Mutating a nanobody against a putative zinc protease domain protein

The target was a putative ATP-dependent zinc protease domain-containing protein.

Target sequence: MFAIMKKNKVIVGLTEPVIVIGKDSIGSIAKFDTGAARSSIDEGLAEKACLGPVVRWVRIRSSSLGIQYQRRPVVKAELEIKGKKIKAEVNLAKRSHSSLKVLIGRDIIHGNFIIDIDETHESHKECDLREKW

Starting nanobody, numbered sequentially along the chain: EVQLVESGGGLVQAGGSLRLSCAASGSLSNVRYEGWYRQAPGKQRVVVASITSRGSTAYSNSVKGRFTISRDNAKNTVYLQMNSLKPEDTAVYYCWLWKLDVGPYWGQGTQVTVSS

Predicted starting complex, target first:
Amino acid sequence: MFAIMKKNKVIVGLTEPVIVIGKDSIGSIAKFDTGAARSSIDEGLAEKACLGPVVRWVRIRSSSLGIQYQRRPVVKAELEIKGKKIKAEVNLAKRSHSSLKVLIGRDIIHGNFIIDIDETHESHKECDLREKW
Amino acid sequence: EVQLVESGGGLVQAGGSLRLSCAASGSLSNVRYEGWYRQAPGKQRVVVASITSRGSTAYSNSVKGRFTISRDNAKNTVYLQMNSLKPEDTAVYYCWLWKLDVGPYWGQGTQVTVSS
Repeated sequence: MFAIMKKNKVIVGLTEPVIVIGKDSIGSIAKFDTGAARSSIDEGLAEKACLGPVVRWVRIRSSSLGIQYQRRPVVKAELEIKGKKIKAEVNLAKRSHSSLKVLIGRDIIHGNFIIDIDETHESHKECDLREKW
Repeated sequence: EVQLVESGGGLVQAGGSLRLSCAASGSLSNVRYEGWYRQAPGKQRVVVASITSRGSTAYSNSVKGRFTISRDNAKNTVYLQMNSLKPEDTAVYYCWLWKLDVGPYWGQGTQVTVSS
């Protein structure tokens, strides 16, 4: 038994290895962020995994622009985290300067994952979190 | 800088066809996604068709089987072939493209009006 079975939810830390599955499969690191309503993937990573085409646009509030909104493309993606495969629609973000290329928001956390902060130190590089915080 | 120019809109009877063109000019390196959205009066913008630089396409359910997106790489032009047009297709149609590390560019829009 590899995971605690609470309605098929998988226990994760604040960061986890992720496989982004498109026409190509690319390994990266996901950040689990309960403060984010929507999940996102770095646009460069999305290109490497051959994600697309764009299925819709979403307006995202950008803290760097104050109250202004930024339009981001949305693509279909399949993500694998701790063996759990999830099909979702994710927006594309500029995360080129971060090792945390995948942000898992509440849209994906809901129904799929339980976040246990104590799991983070078993599987992840803490220094990557500090580069963007 | 990128400039997008739409053409091919107009008035057409229901059941008819139109072909929209979107000619792109300027710095076109790293274009990854292109497509069309439309906006009818009082409605939100909706993507109707999209294409990747590798040729993968997607369509909204309302236009599948009637609309075809294509790209002529030599002319840097994206087309939208619209067949079996319905009055509900009446909208301003905008092309767009997305450059990696830069973001989106939007066309000026072309009116399509489908009379019953």

All structures and effects here came from computational prediction, and none was confirmed by experiment.

The first step changed S to F at position 50 and G to P at position 103, and was expected to reduce affinity sharply. In the starting design, the nanobody's S50, in CDR2, lay against target V54 and hydrogen-bonded to its backbone, while G103, in CDR3, had no lasting contact. The variant could not be placed reliably on the target. Phenylalanine is bulky and lacks a hydroxyl, and proline restricts a loop's shape, so either could have been responsible. The starting design remained the incumbent, the best so far.

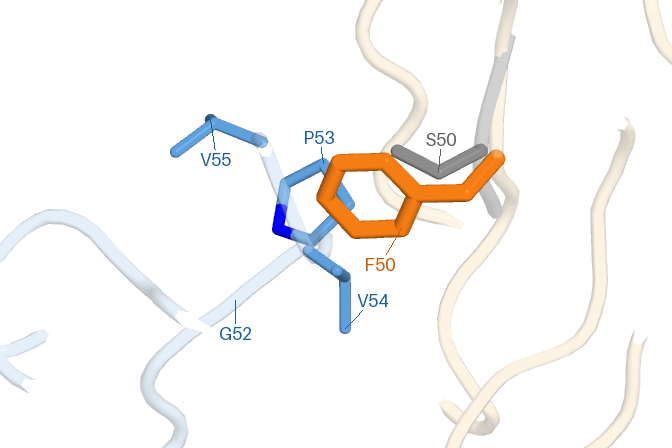
S to F at position 50, overlaid on the earlier pose near target P53 and V54, with the old side chain gray, the new one orange and target residues blue. Only one of the repeated predictions is pictured each time, with dashes for its possible hydrogen bonds; the description keeps to bonds found in a majority of the models.

Next came S to R at position 50 alone, with a large expected reduction in affinity. The model found no dependable binding arrangement. Arginine can donate hydrogen bonds, but from the end of a long side chain, so it probably could not replace a serine sitting so close to the target backbone.

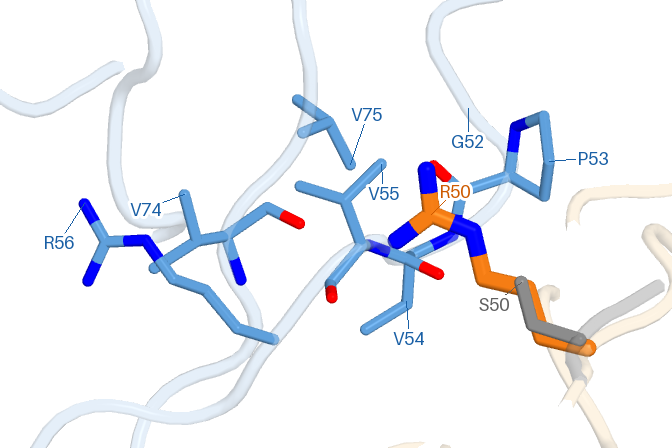
S to R at position 50, overlaid on the earlier pose near target V54, V55 and R56.

Changing R to G at position 32, in CDR1, was expected to reduce affinity. The arginine had rested against E47, on a target helix, and formed a salt bridge with it. Glycine kept no steady contact, and elsewhere the nanobody's W106 lost touch with target R71. Having some side chain against E47 seemed useful, although this mutation removed bulk and charge together and could not separate them.

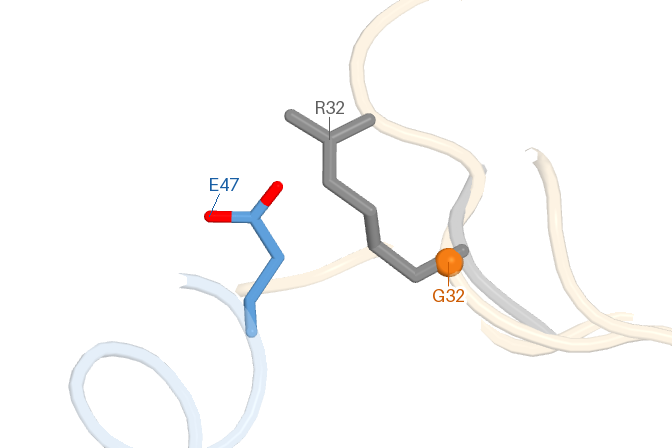
R to G at position 32, beside target E47.

With Y to I at position 33, affinity was expected to fall steeply. This CDR1 tyrosine had hydrogen-bonded to the backbone of target L51 while lying against target V54 and L92. The variant's placement was uncertain. Isoleucine is hydrophobic too, but it is shorter and has no hydroxyl, which suggested that the site needed the tyrosine's reach, its hydrogen bond, or both.

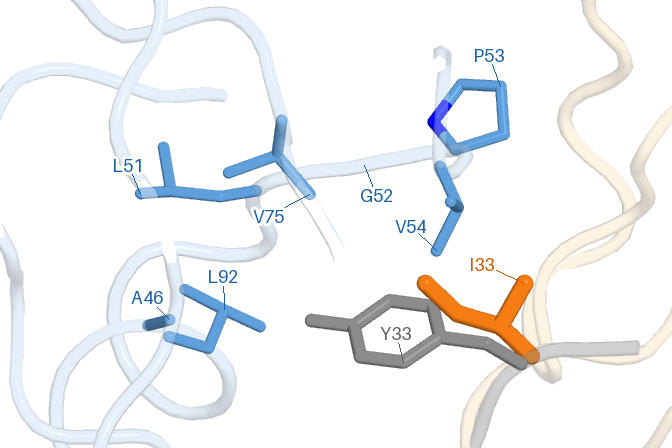
Y to I at position 33, overlaid on the earlier pose near target L51, V54 and L92.

The following step combined S to I at position 50 with A to M at position 58, and was expected to reduce affinity. Previously these CDR2 residues had met target V54 and P53, respectively. Now the nanobody sat differently, with its I50 against target P17 and its M58 against target P17 and I19. The larger side chains may not have fitted the original site, and their new hydrophobic contacts belonged to a less favored pose.

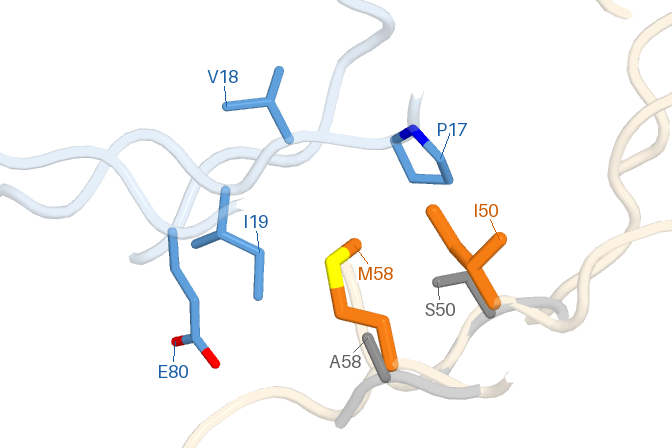
S to I at position 50 and A to M at position 58, with the old binder overlaid on the new pose near target P17 and I19.

W to F at position 96, in CDR3, was expected to reduce affinity greatly. The tryptophan had touched both V54 and W57 of the target, and with phenylalanine the complex was no longer predicted with confidence. Being aromatic was apparently not enough; the larger indole ring may have been needed to span those residues.

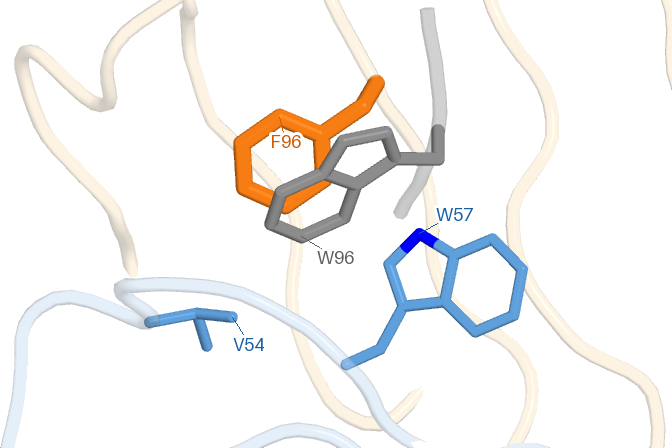
W to F at position 96, beside target V54 and W57.

Pairing Y to K at position 33 with A to V at position 58 also brought a large expected reduction in affinity. No reliable pose emerged. Lysine would put a charge where the tyrosine ring had met the target's hydrophobic V54 and L92, and valine would add bulk where alanine had touched target P53. Their separate effects could not be told apart.

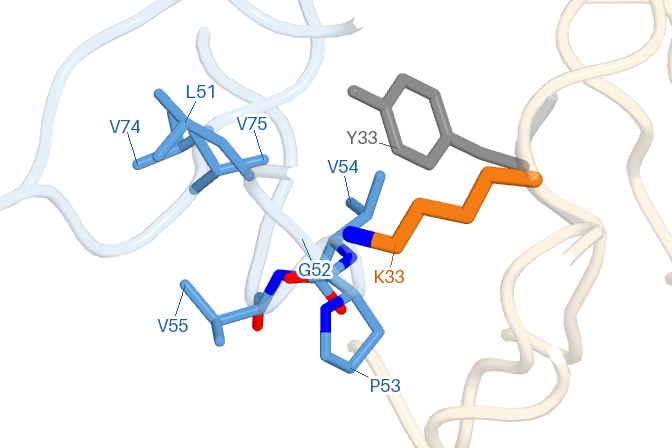
Y to K at position 33, overlaid on the earlier pose near target L51, P53 and V54.

Y to K at position 33 was then tried with L to S at position 100, and affinity was again expected to drop sharply. The CDR3 leucine had leaned on target E43, a contact that a small serine might not keep, but the prediction was too uncertain to show this. Every variant lacking the nanobody's Y33 had fared badly, so this step said little about position 100.

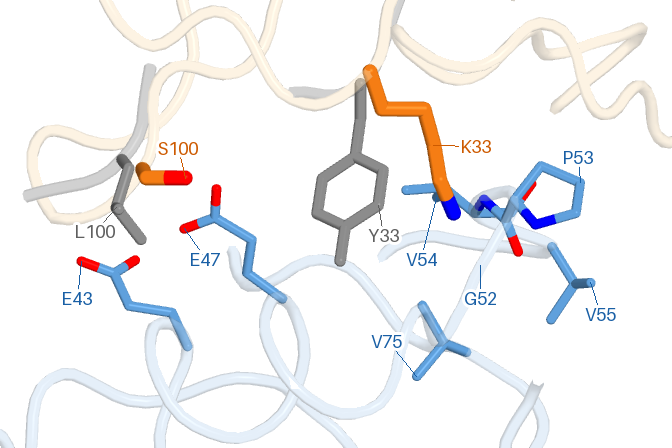
Y to K at position 33 and L to S at position 100, overlaid on the earlier pose near target E43 and V54.

Another step joined S to F at position 50 with W to I at position 98, and was expected to reduce affinity by a wide margin. The nanobody's W98, in CDR3, had covered target W57 and P73, and the variant had no well-defined pose. Losing that broad ring could have mattered, but so could the accompanying loss of serine's hydrogen bond to target V54.

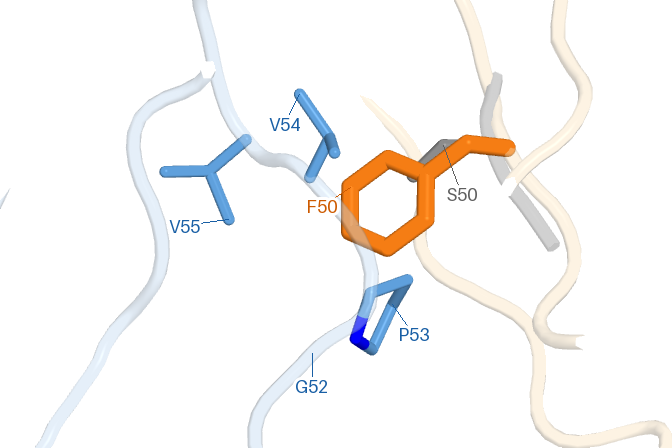
S to F at position 50, overlaid on the earlier pose near target G52, P53 and V54.

I to M at position 51 together with R to L at position 54 was expected to leave affinity about the same. Methionine only grazed target P53, as isoleucine had, and leucine merely brushed target C50, where arginine had made fuller contact. These CDR2 positions appeared to carry little of the interface. The starting design stayed the incumbent.

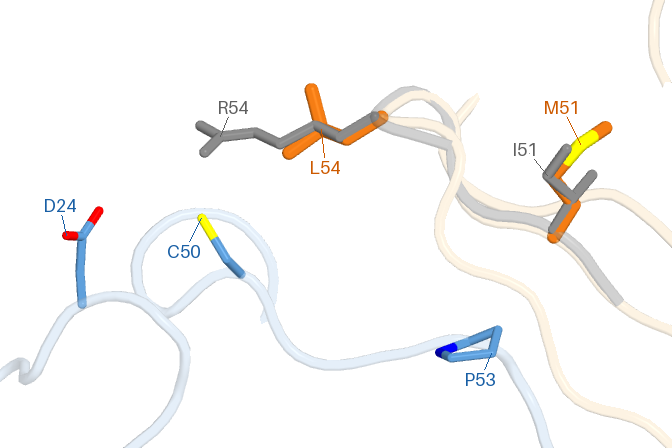
I to M at position 51 and R to L at position 54, beside target C50 and P53.

R to L at position 32 combined with R to Q at position 54 was expected to enhance affinity. Leucine gave up the salt bridge with target E47 but, unlike glycine, still rested against it. Glutamine only lightly touched target K23 and C50. The salt bridge was evidently dispensable in this pairing, and removing a positive charge near K23 may have helped, but the contacts did not clearly explain the gain and neither mutation could be credited alone. This variant became the incumbent.

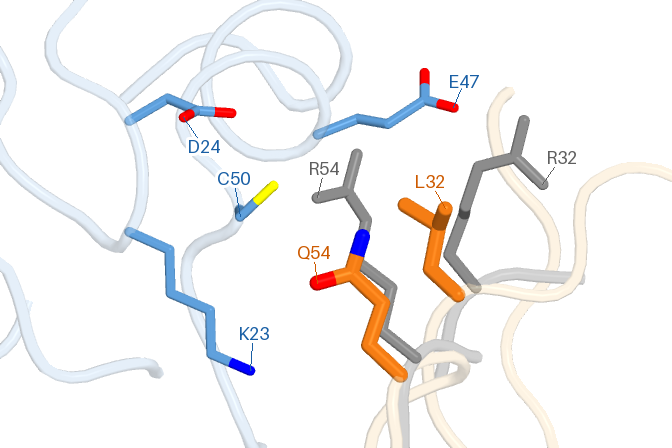
R to L at position 32 and R to Q at position 54, beside target K23, E47 and C50.

On that background, S to F at position 50 with W to F at position 96 was expected to reduce affinity severely. Both original residues had contacted target V54, and the model could not settle on a placement without them. This agreed with the earlier results at each position.

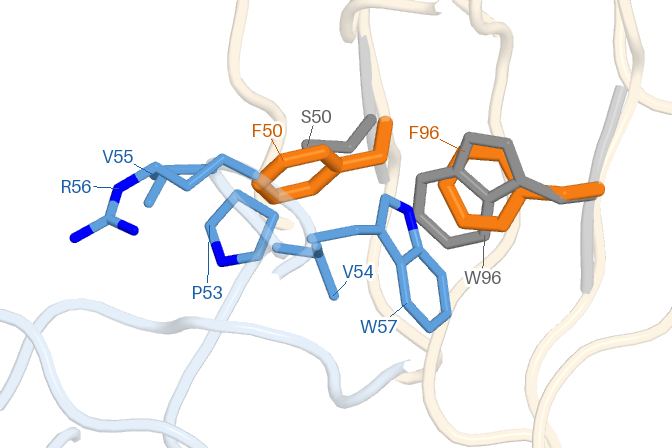
S to F at position 50 and W to F at position 96, overlaid on the earlier pose near target V54 and W57.

A large reduction in affinity was expected from T to W at position 52. This CDR2 threonine had nestled against G52 and P53 in a target loop, and the tryptophan variant yielded no trustworthy pose. Glycine lets a partner come very near the backbone, so there was probably no room for a large ring.

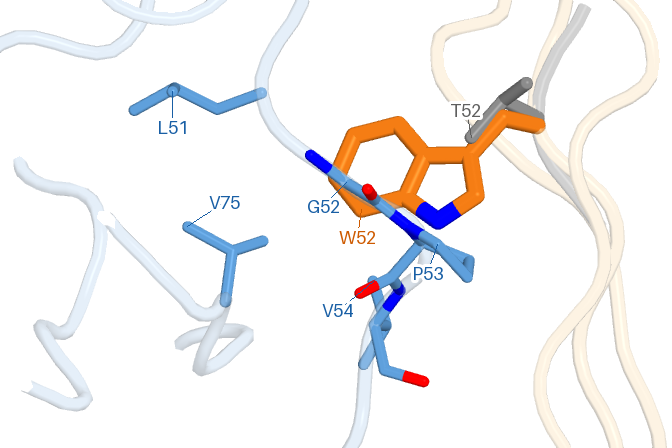
T to W at position 52, overlaid on the earlier pose near target G52 and P53.

S to D at position 56, also in CDR2, was expected to enhance affinity. The serine had only skimmed target K23, G52 and P53, whereas aspartate formed a salt bridge with K23. The likely benefit was that a lightly engaged position gained a complementary charge with little added bulk. The mutation was carried forward in the new incumbent.

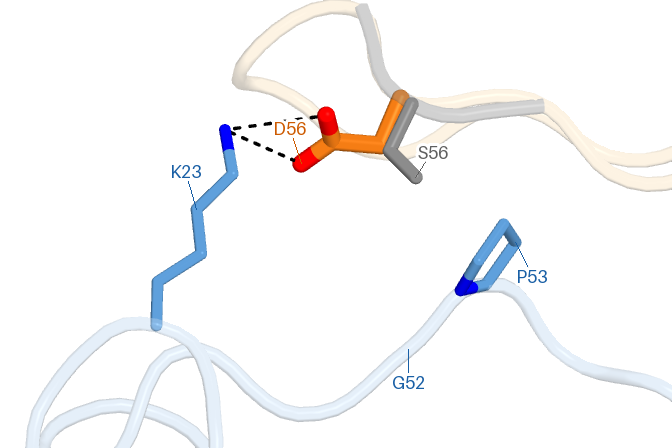
S to D at position 56, beside target K23, G52 and P53.

For S to L at position 50, the expected result was a steep reduction in affinity. Leucine's side chain cannot hydrogen-bond to the backbone of target V54, and the variant had no reliable pose. Every replacement tried here was larger than serine, so crowding and loss of the hydrogen bond both remained plausible causes.

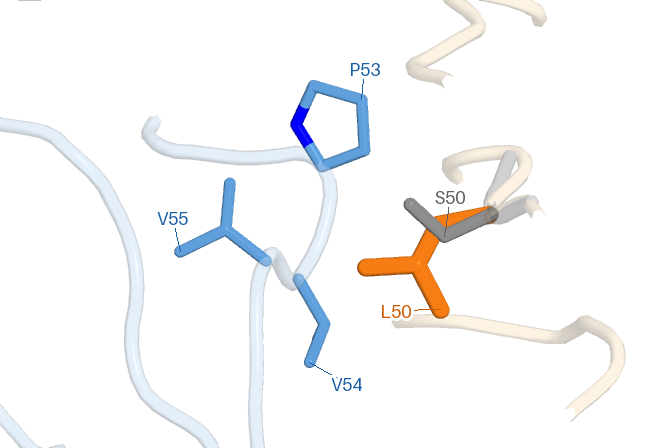
S to L at position 50, overlaid on the earlier pose near target P53, V54 and V55.

Replacing P with R at position 104, in CDR3, was expected to reduce affinity greatly. Proline had lain against target W57, and with arginine the binding arrangement became uncertain. The mutation may have removed a snug ring-to-ring contact, loosened the loop, or brought positive charge too near target R71.

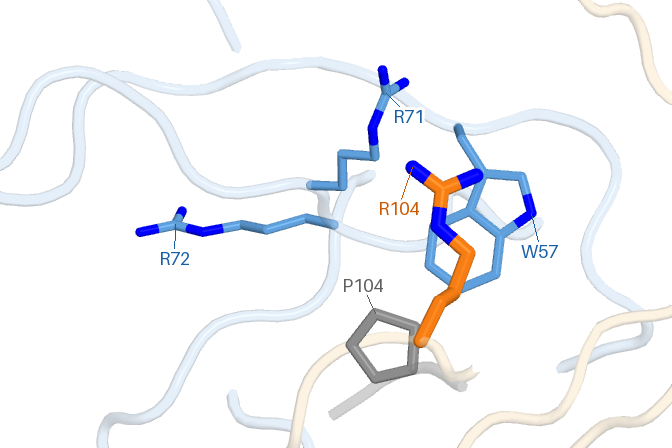
P to R at position 104, overlaid on the earlier pose near target W57 and R71.

W to Y at position 98 was expected to enhance affinity. In the incumbent, the tryptophan had touched target E43, W57 and P73. Tyrosine preserved the contacts with W57 and P73 and made a hydrogen bond to E43. Its ring seemed to suit the nonpolar neighbors while its hydroxyl offered the carboxylate a partner. This variant took over as the incumbent.

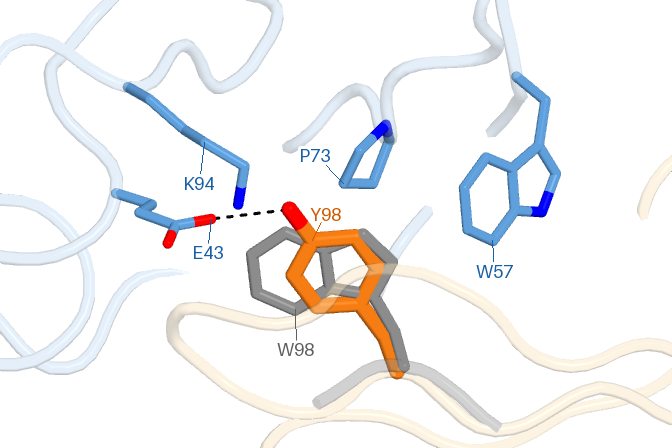
W to Y at position 98, beside target E43, W57 and P73.

With D to M at position 101, in CDR3, affinity was expected to stay essentially unchanged. The aspartate had placed a negative charge near target E43, and methionine removed it while keeping the backbone hydrogen bond to that residue. The apparent repulsion had perhaps cost little, and a backbone bond need not depend on the side chain. The incumbent was retained.

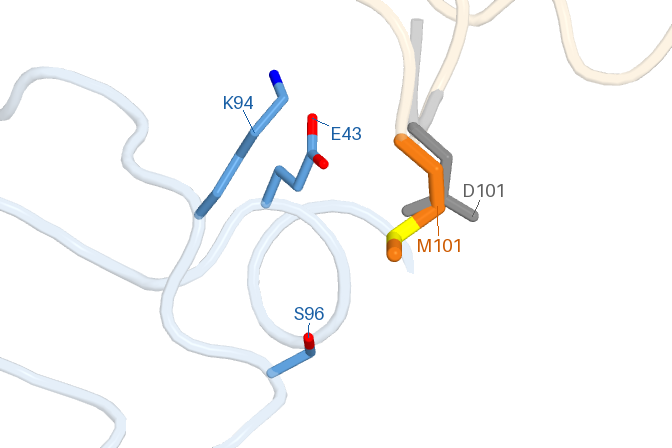
D to M at position 101, beside target E43 and K94.

The best design overall carried R to L at position 32, R to Q at position 54, S to D at position 56 and W to Y at position 98. Its interface was predicted with confidence, and it was expected to have much higher affinity than the starting nanobody.

Final sequence: EVQLVESGGGLVQAGGSLRLSCAASGSLSNVLYEGWYRQAPGKQRVVVASITSQGDTAYSNSVKGRFTISRDNAKNTVYLQMNSLKPEDTAVYYCWLYKLDVGPYWGQGTQVTVSS

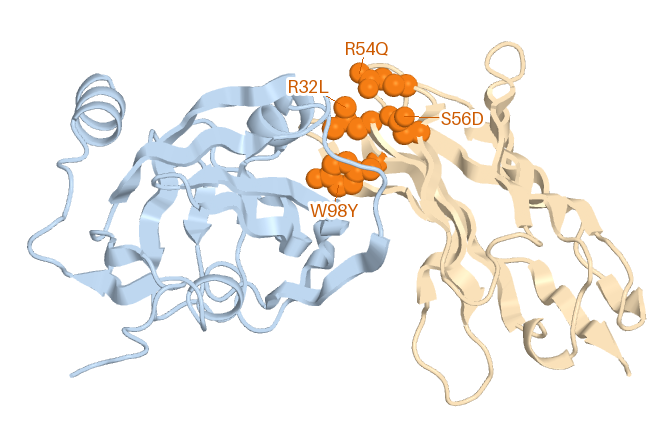
The whole final complex, with the target pale blue, the nanobody pale orange and side chains that differ from the start as orange spheres.

The predictions favored a nanobody fitted closely to the target stretch from L51 to W57. On the nanobody, that meant Y33 and a small S50 hydrogen-bonding to the target backbone, a compact T52 against the target loop, and the rings of W96 and P104 against target W57. Around this core, they favored an acidic residue at position 56 facing target K23 and a tyrosine at position 98 reaching target E43. Leucine at position 32, against target E47, was favored in combination with glutamine at position 54. Nanobody positions 51, 54 and 101 tolerated the substitutions tried. The predictions argued against extra bulk at positions 50 and 52, replacing Y33, shrinking W96, and placing glycine at position 32 or arginine at position 104.